# Shaping a minibinder against a bacterial DUF7718 protein

A tyrosine sat on a strand near the start of our target, a bacterial DUF7718 domain-containing protein. Around it lay the rest of the site: a lysine and an isoleucine on the same strand, histidines on another, and a helical stretch alongside.

The target sequence: MAEKEYLIRLGGRARKRHYHKTDKGQMVTFMVQMEVEVEEGVWKPVIRYDCAHNFAHRDRYNLKGDRDKEEIPLSYTDSLDLADKDINGNWDIYQERFLRGDFP

The starting minibinder, 89 residues long: QPRYRLLAPYRDFYIYYDRRDGRVYFVPRTAPDVEEEIRRNILPVEYRNLNGDDDDFDAFDLRALAQFYEEYESRRARLRRRRRLLLLQ

The predicted pose of the binder on its target:
């Protein structure tokens, strides 16, 4: 069983956290999260994709920490792909919305 | 065990893992000296093997690293375009 985490700077004060756990070549758990540094050393979640409760889902956070949840009817592998494409393509817009207090 | 492990080829690069610092590097396939190119590389990916041995790299690790490279190249392309637009003003 392998468990890996990567931190990838997206630009500005935004980063992507990429986590996966595998067992015998199969993905058991994943999480991909966009984070924004609101103060030096203080990172807040903006968008999180994970597979808690046996379903892939997306959580969107505002600056206050309120959460808007959406289920994703895809396999974990396809949900991981979606998460990476979404965050890689939109992080700058999501950061702008988040910092003004909106949901991304 | 050797310090630098070749993980995979990717586009015009080889992806290397440095066992001593826990970082991953993208080294041009044409680089004449891999160790010197790694020493010059300013874009390491922070990587943590939380539960497993460092020989346990799989297709999902390579997938994650490829996504990092895609975002890095996309960011560079956006910066080059923005810089070109500013020079035209």
């Amino acid at each position: 069983m392998a468990e890996k985490e990567y931190l990838i700077r997206l630009g500005g004060r935004a980063r992507k956290r990429h986590y996966h756990k595998t067992d015998k070549g199969q993905m058991v758990t994943f999480m991909v999260q966009m984070e924004v540094e609101v103060e030096e050393g203080v990172w807040k979640p903006v968008i999180r994709y994970d597979c808690a409760h046996n379903f892939a889902h997306r959580d969107r956070y505002n600056l206050k920490g309120d959460r808007d949840k959406e289920e994703i009817p895809l396999s974990y592998t396809d949900s991981l792909d979606l998460a990476d494409k979404d965050i890689n393509g939109n992080w700058d817009i999501y950061q702008e919305r988040f910092l003004r207090g909106d949901f991304p | 065990q050797p310090r630098y492990r070749l993980l995979a080829p990717y586009r015009d690069f080889y992806i290397y893992y440095d066992r001593r610092d826990g970082r991953v590097y993208f080294v041009p396939r044409t680089a004449p000296d891999v160790e010197e190119e790694i020493r010059r590389n300013i874009l390491p990916v922070e990587y943590r093997n939380l539960n497993g041995d460092d020989d346990d790299f799989d297709a999902f690790d390579l997938r994650a690293l490829a996504q990092f490279y895609e975002e890095y190249e996309s960011r560079r392309a956006r910066l080059r375009r923005r810089r070109r637009l500013l020079l035209l003003q």

Nothing was measured in a lab, and every structure and outcome came from a model's prediction of the interface.

That tyrosine was the target's Tyr6, and the binder approached it with a strand and a helix. Binder residues Glu46, Arg48 and Leu50, on the fourth strand and the loop after it, paired backbone to backbone with target Leu7, Glu5 and Glu3, while binder Val45 and Tyr47 rested on the tyrosine. The binder's second helix ran across the site, from Phe60 at target His20 to Glu71 at target Asn88. Each variant was built on the best design so far and compared with it.

## L50Q/F60L

We begin with L50Q/F60L, which ranked worse than the starting design. In the binder's loop, Leu50 had lain against target Glu3, Glu5 and Tyr19, and in its helix Phe60 had covered target His20, Thr22 and Met27. A more polar residue at one site and a smaller one at the other may have loosened that packing. The variant could not be placed reliably, however, so its contacts were unknown. The starting design stayed.

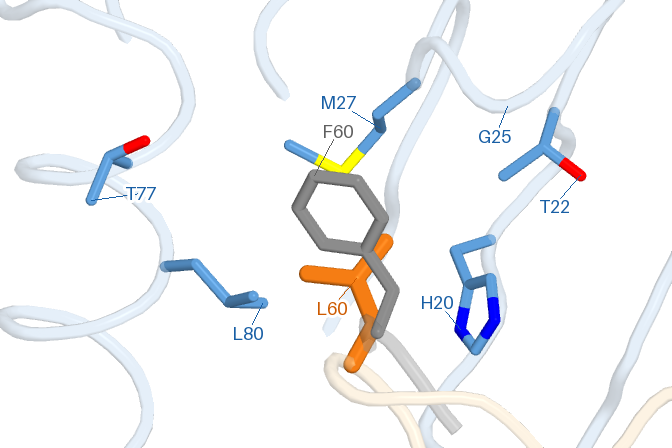
F60L near target His20, Thr22 and Met27, with the old side chain in gray, the new one in orange and target residues in blue. The close-ups each come from a single predicted structure, whose polar contacts are dashed; the text goes by what most predictions agree on, which may be fewer bonds.

## A64L/E71D

With A64L/E71D, both in the binder's second helix, computed binding went up sharply. Ala64 had touched target Tyr6 and His18, and the leucine settled on His18. The shorter Asp71 kept the contact with target Asn88 but gave up Leu10.

The neighbors adjusted too: binder Phe68 gained target Tyr6 and His18, and binder Arg75 reached target Leu10, although contacts with target Thr22 and Asp84 were lost. The helix plausibly found a snugger seat, but neither mutation could be credited alone. Both were carried forward.

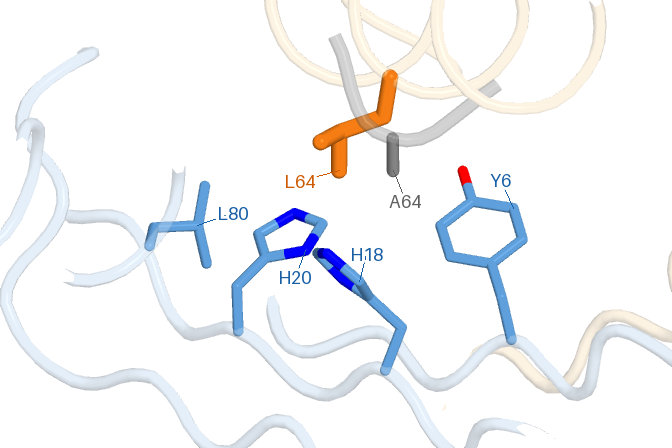
A64L beside target Tyr6, His18, His20 and Leu80.

## P44S/F68N

P44S/F68N was predicted to be severely damaging. Binder position 44, in a loop, only grazed the target as either proline or serine. Binder Phe68, though, had spread its ring over target Tyr6, Ile8 and His18, whereas asparagine hardly reached the surface. Binder Arg75 also lost hydrogen bonds to target Arg9 and Asn88. The lost packing at 68 seemed the likelier cause, though the mutations were not separated.

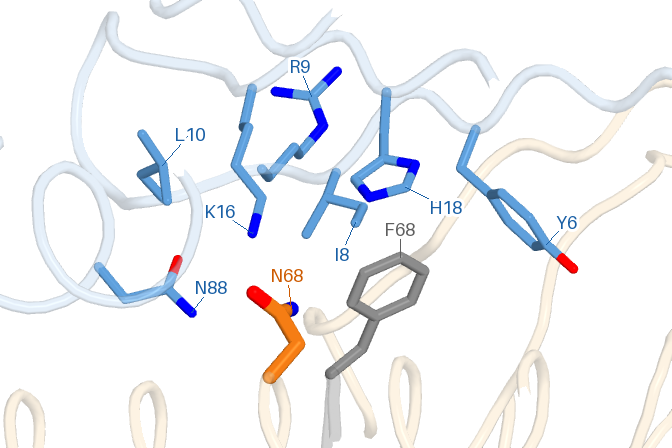
F68N among target Tyr6, Ile8, Lys16, His18 and Asn88.

## N51D

The single mutation N51D probably ranked worse, and was not kept. In the binder's loop, Asn51 had leaned on target Glu3, and the aspartate hydrogen-bonded to that residue's backbone instead. Farther off, binder Arg78 left target Gly89. A new negative charge beside a glutamate may have cost more than the hydrogen bond returned.

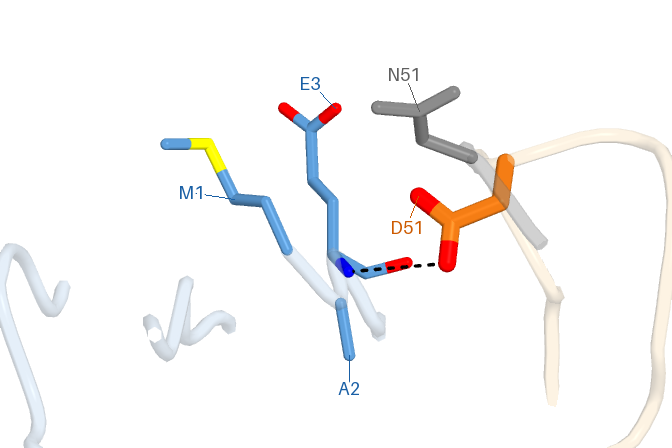
N51D next to target Met1, Ala2 and Glu3.

## V45L/F60I

V45L/F60I was expected to reduce affinity. On the binder's strand, Leu45 touched target Tyr6 and Ile8 just as valine had. In the helix, Ile60 traded target His20 for Gln26 and Met27, and binder Arg75 and Arg78 lost contact with target Asn88 and Gly89, respectively. Isoleucine branches close to the backbone and may have suited this helix poorly, but the extra bulk at 45 could also have mattered.

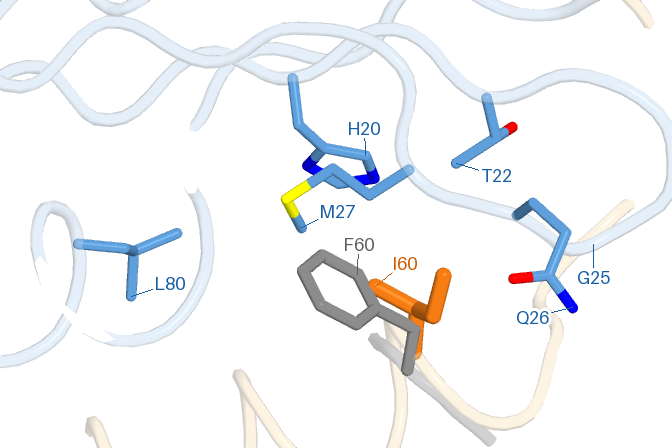
F60I with target His20, Thr22, Gln26 and Met27.

## R75K

Computed binding went down with R75K. From the binder's helix, Arg75 had hydrogen-bonded to the backbone of target Arg9 and Leu10 and to Asn88, while lying against Leu10, Asn88 and Trp91. Lysine retained only the Leu10 backbone bond and the Trp91 contact, and binder Arg78 let go of target Asn88 and Gly89. Since the charge was unchanged, the loss probably reflected arginine's broad guanidinium group, which can bridge partners that a single amine cannot.

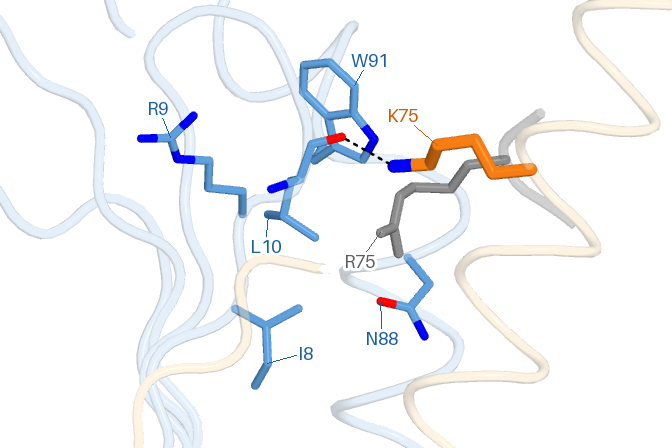
R75K near target Arg9, Leu10, Asn88 and Trp91.

## P44M

P44M was predicted to be advantageous. Proline in this binder loop had merely brushed target Leu7, whereas methionine lay against target Arg9. Binder Asn49 also gained target Lys4, while binder Asp61 lost its hydrogen bond to target His20. Arginine has a hydrocarbon stem that a long, flexible side chain can rest on, and removing proline may also have relaxed the loop. This became the best design so far.

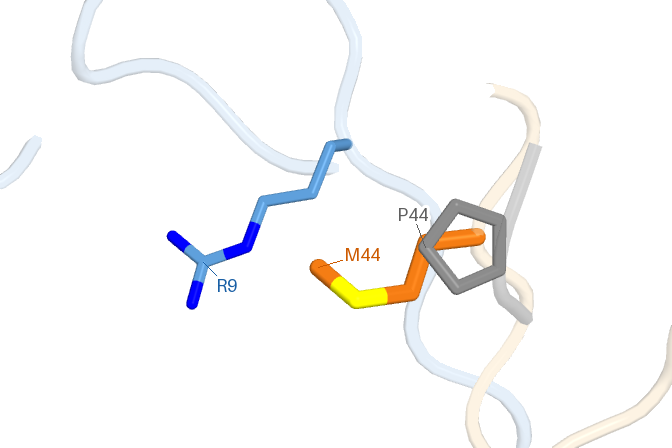
P44M alongside target Arg9.

## F68D

On its own, F68D ranked far worse. The binder's Phe68 had covered target Tyr6, Ile8 and His18, and with aspartate there was no dependable model of the complex. A short, charged side chain presumably could not replace that packing, and would be costly to strip of water. Here the damage could be assigned to position 68 itself.

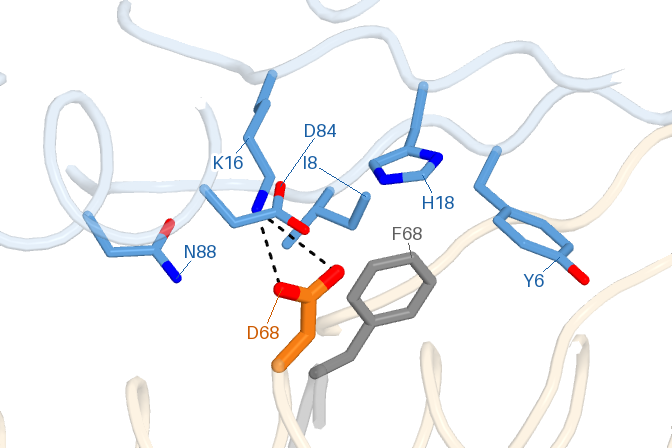
F68D amid target Tyr6, Ile8, Lys16, His18, Asp84 and Asn88.

## Y47G/F60D

Next came Y47G/F60D, which was expected to reduce affinity greatly. Binder Tyr47 had rested on target Lys4 and Tyr6, and binder Phe60 on target His20, Thr22 and Met27. The new arrangement was too uncertain to read. Both aromatic rings were gone, and glycine tends to weaken strands as aspartate does helices, so either mutation could have been responsible.

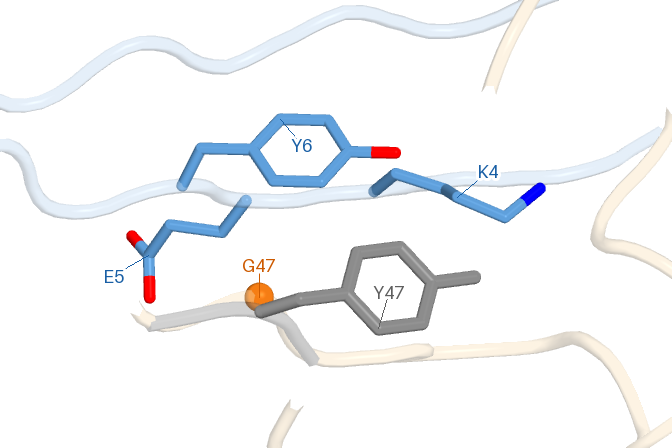
Y47G by target Lys4, Glu5 and Tyr6.

## L43F/R75K

L43F/R75K ranked better and became the best design so far. In the binder's loop, Leu43 had made no lasting contact, but phenylalanine reached target Ile8. Binder Lys75 left the arginine's partners, target Arg9, Leu10 and Asn88. It instead bonded to the backbone of target Gly89, lay against Gly89 and Trp91, and formed a salt bridge with Asp92.

Recall that R75K alone had ranked worse, without that salt bridge. The new hydrophobic contact may have outweighed a cost at 75, or lysine may have found a better seat in a design that now also carried Met44.

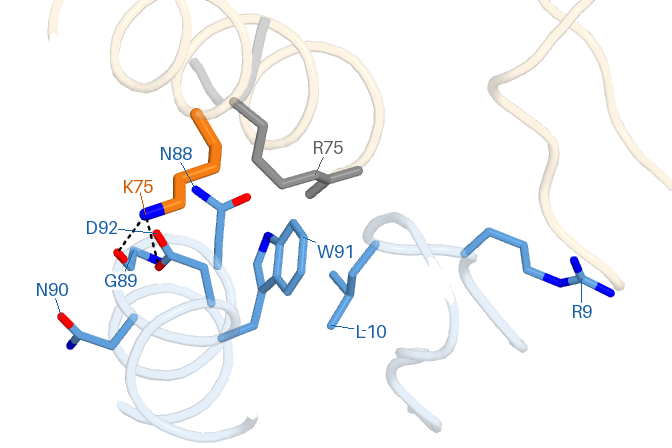
R75K with target Asn88, Gly89, Trp91 and Asp92.

## V45E/L50I

Computed binding fell steeply with V45E/L50I. Binder Val45 had sat on target Tyr6 and Ile8, and glutamate held on to neither. The whole pose moved as the strand pairing slipped: binder Ile50 paired with target Glu5 instead of Glu3, and binder Arg48 took over target Leu7 from binder Glu46. A charge facing a hydrophobic patch could have driven that slip, although Ile50 may have contributed.

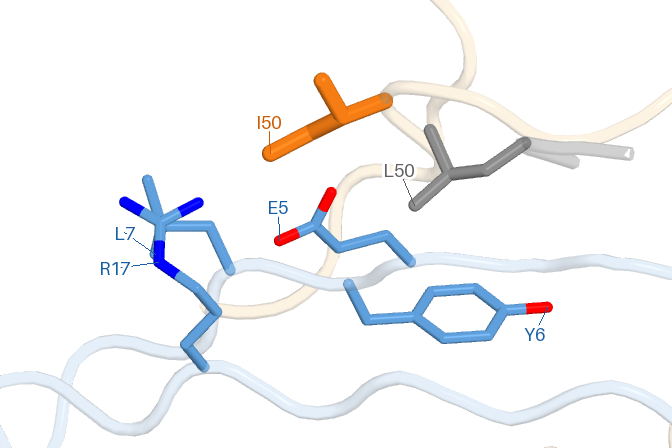
L50I near target Glu5, Tyr6, Leu7 and Arg17, with the old binder laid onto the new pose.

## L50I/D71P

L50I/D71P was predicted to be highly damaging. This time binder Ile50 kept leucine's contacts with target Glu3 and Tyr19. Binder Pro71 still touched target Asn88 but lost the backbone hydrogen bond to it, and binder Tyr47 and Asp58 lost their polar links to target Lys4. Proline within a helix was a natural suspect, since it disrupts backbone hydrogen bonding. Still, L50I was never tried alone and could not be cleared.

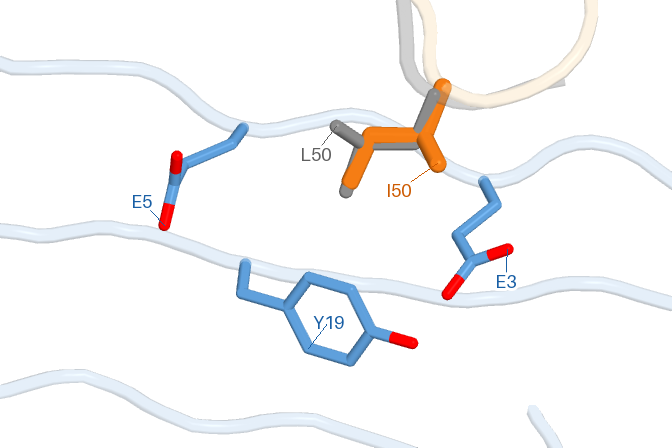
L50I beside target Glu3, Glu5 and Tyr19.

## Y47I/F68Q

The pair Y47I/F68Q ranked worse. On the binder's strand, Ile47 kept target Tyr6 but lost tyrosine's packing and hydrogen bond with target Lys4. In the helix, Gln68 kept target Ile8 and exchanged Tyr6 and His18 for hydrogen bonds to Lys16, Asp84 and Asn88. Those polar contacts apparently did not make up for removing both rings.

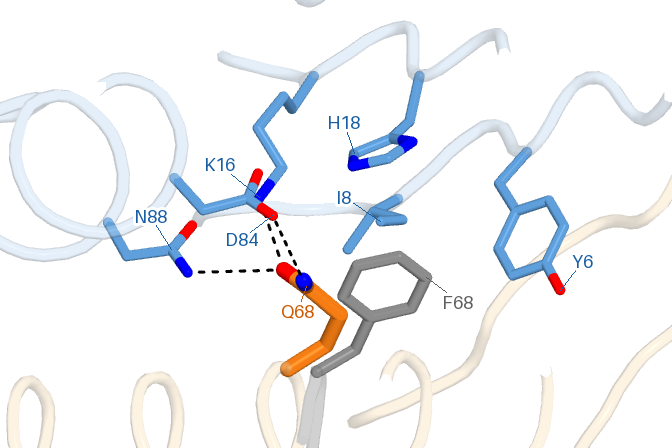
F68Q surrounded by target Tyr6, Ile8, Lys16, His18, Asp84 and Asn88.

## F60L/F68E

F60L/F68E was predicted to be tolerated, ranking about level, and was not adopted. Binder Leu60 held target His20 as phenylalanine had. Binder Glu68 lost target Tyr6 and His18 but stayed on Ile8, formed a salt bridge with Lys16 and hydrogen-bonded to Asn88, despite the like charge of target Asp84 nearby.

Compare that with aspartate at 68, which had ranked far worse. Glutamate's extra carbon may have let it touch Ile8 while delivering its charge to Lys16, though the surrounding design also differed.

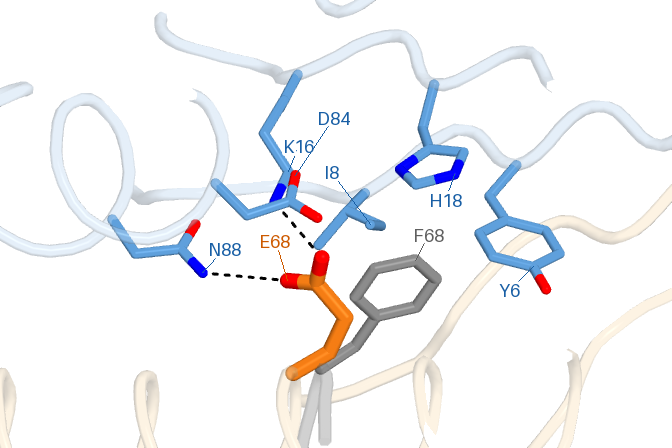
F68E among target Tyr6, Ile8, Lys16, His18, Asp84 and Asn88.

## D71N/L79K

D71N/L79K, both in the binder's helix, was expected to reduce affinity. Asn71 still lay against target Asn88 but lacked the backbone hydrogen bond. Leu79 had skimmed target Trp91 and Asp92, and lysine found no steady partner. Binder Lys75 also lost its bond to target Gly89, and binder Phe43 left target Ile8. Both mutations made the helix more positive around Lys75, which may have unsettled it.

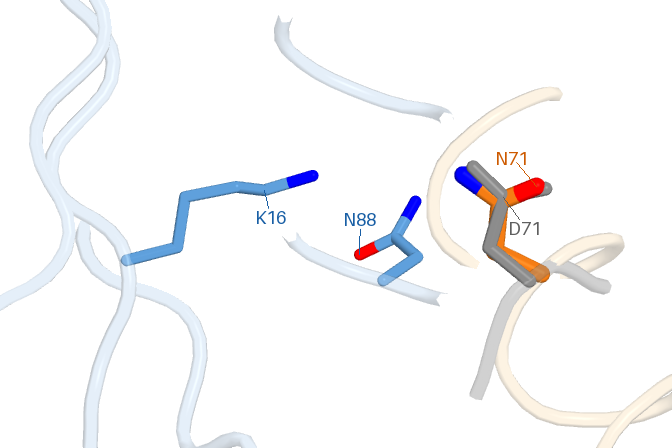
D71N next to target Lys16 and Asn88.

## E70R

Computed binding was essentially unchanged by E70R. Neither glutamate nor arginine at this position in the binder's helix engaged the target consistently, which probably explained why reversing the charge mattered so little. Glu70 stayed.

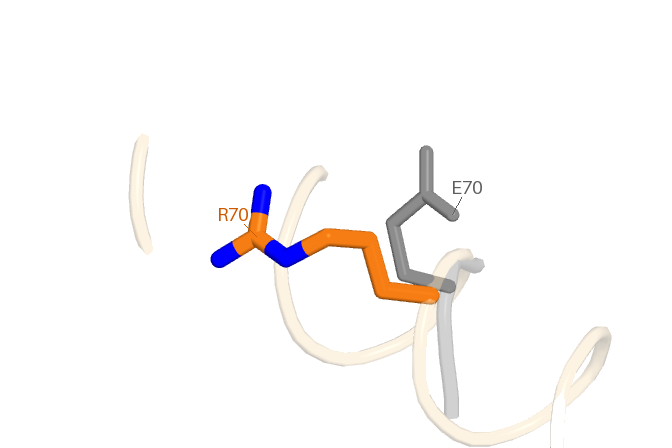
E70R, with no target residue close enough to be drawn.

## A8S

A8S was predicted to be tolerated, with no gain, and was left out. The position lay on the binder's first strand, away from the target, and adding a hydroxyl group created no lasting contact.

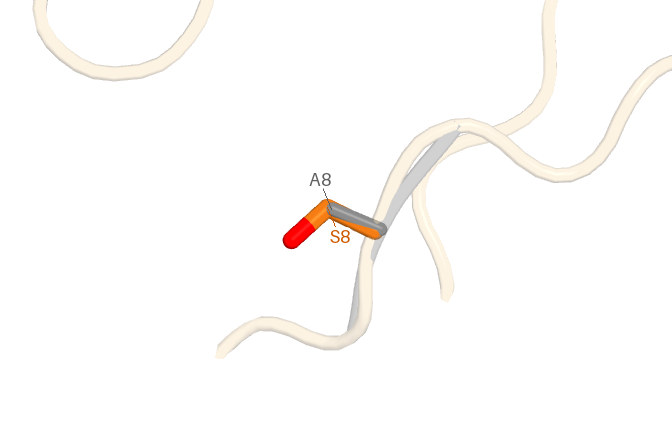
A8S, with no target residue near enough to appear.

## What this target wants from a binder

The best design overall carried L43F/P44M/A64L/E71D/R75K. It ranked far better than the start, and its interface was predicted with confidence.

The final sequence: QPRYRLLAPYRDFYIYYDRRDGRVYFVPRTAPDVEEEIRRNIFMVEYRNLNGDDDDFDAFDLRLLAQFYEDYESKRARLRRRRRLLLLQ

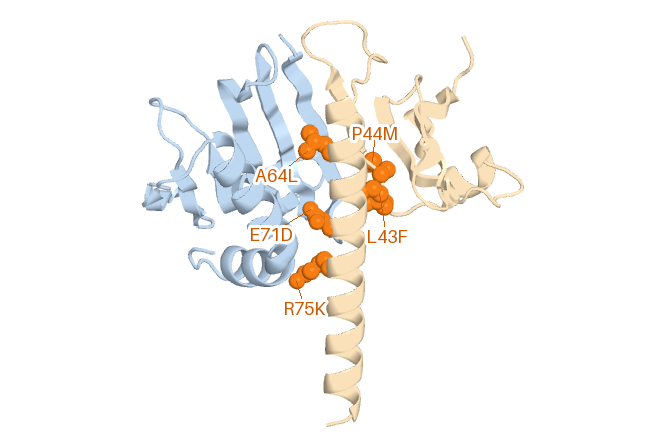
The final complex, with the target in pale blue, the binder in pale orange and side chains that differ from the start as orange spheres.

The predictions favored a binder whose residues 46, 48 and 50 paired with the backbone of target Leu7, Glu5 and Glu3, with hydrophobic cover over target Tyr6, Ile8 and His18. Binder Phe43, Val45 and Tyr47 supplied that cover from the loop and strand, and Leu64, Leu65 and Phe68 from the helix. Methionine was preferred to proline at binder position 44, although its contact with target Arg9 was not a steady feature of the final model.

Around that core, the favored design placed Asp58 and Asp61 by target Lys4, Asp71 on target Asn88, and Lys75 by target Trp91 and Asp92. The choice at 75 depended on context, since arginine ranked better when that swap was tried alone. Binder position 60 suited a hydrophobic side chain on target His20, and 68 one long enough to reach target Ile8. Phenylalanine served at both, and leucine at 60 together with glutamate at 68 did about as well.

The predictions argued against short polar side chains at binder position 68. With less certainty, because these mutations came in pairs, they also disfavored a charge at 45, losing the ring at 47, replacing Leu50, isoleucine or aspartate at 60, and proline or asparagine at 71.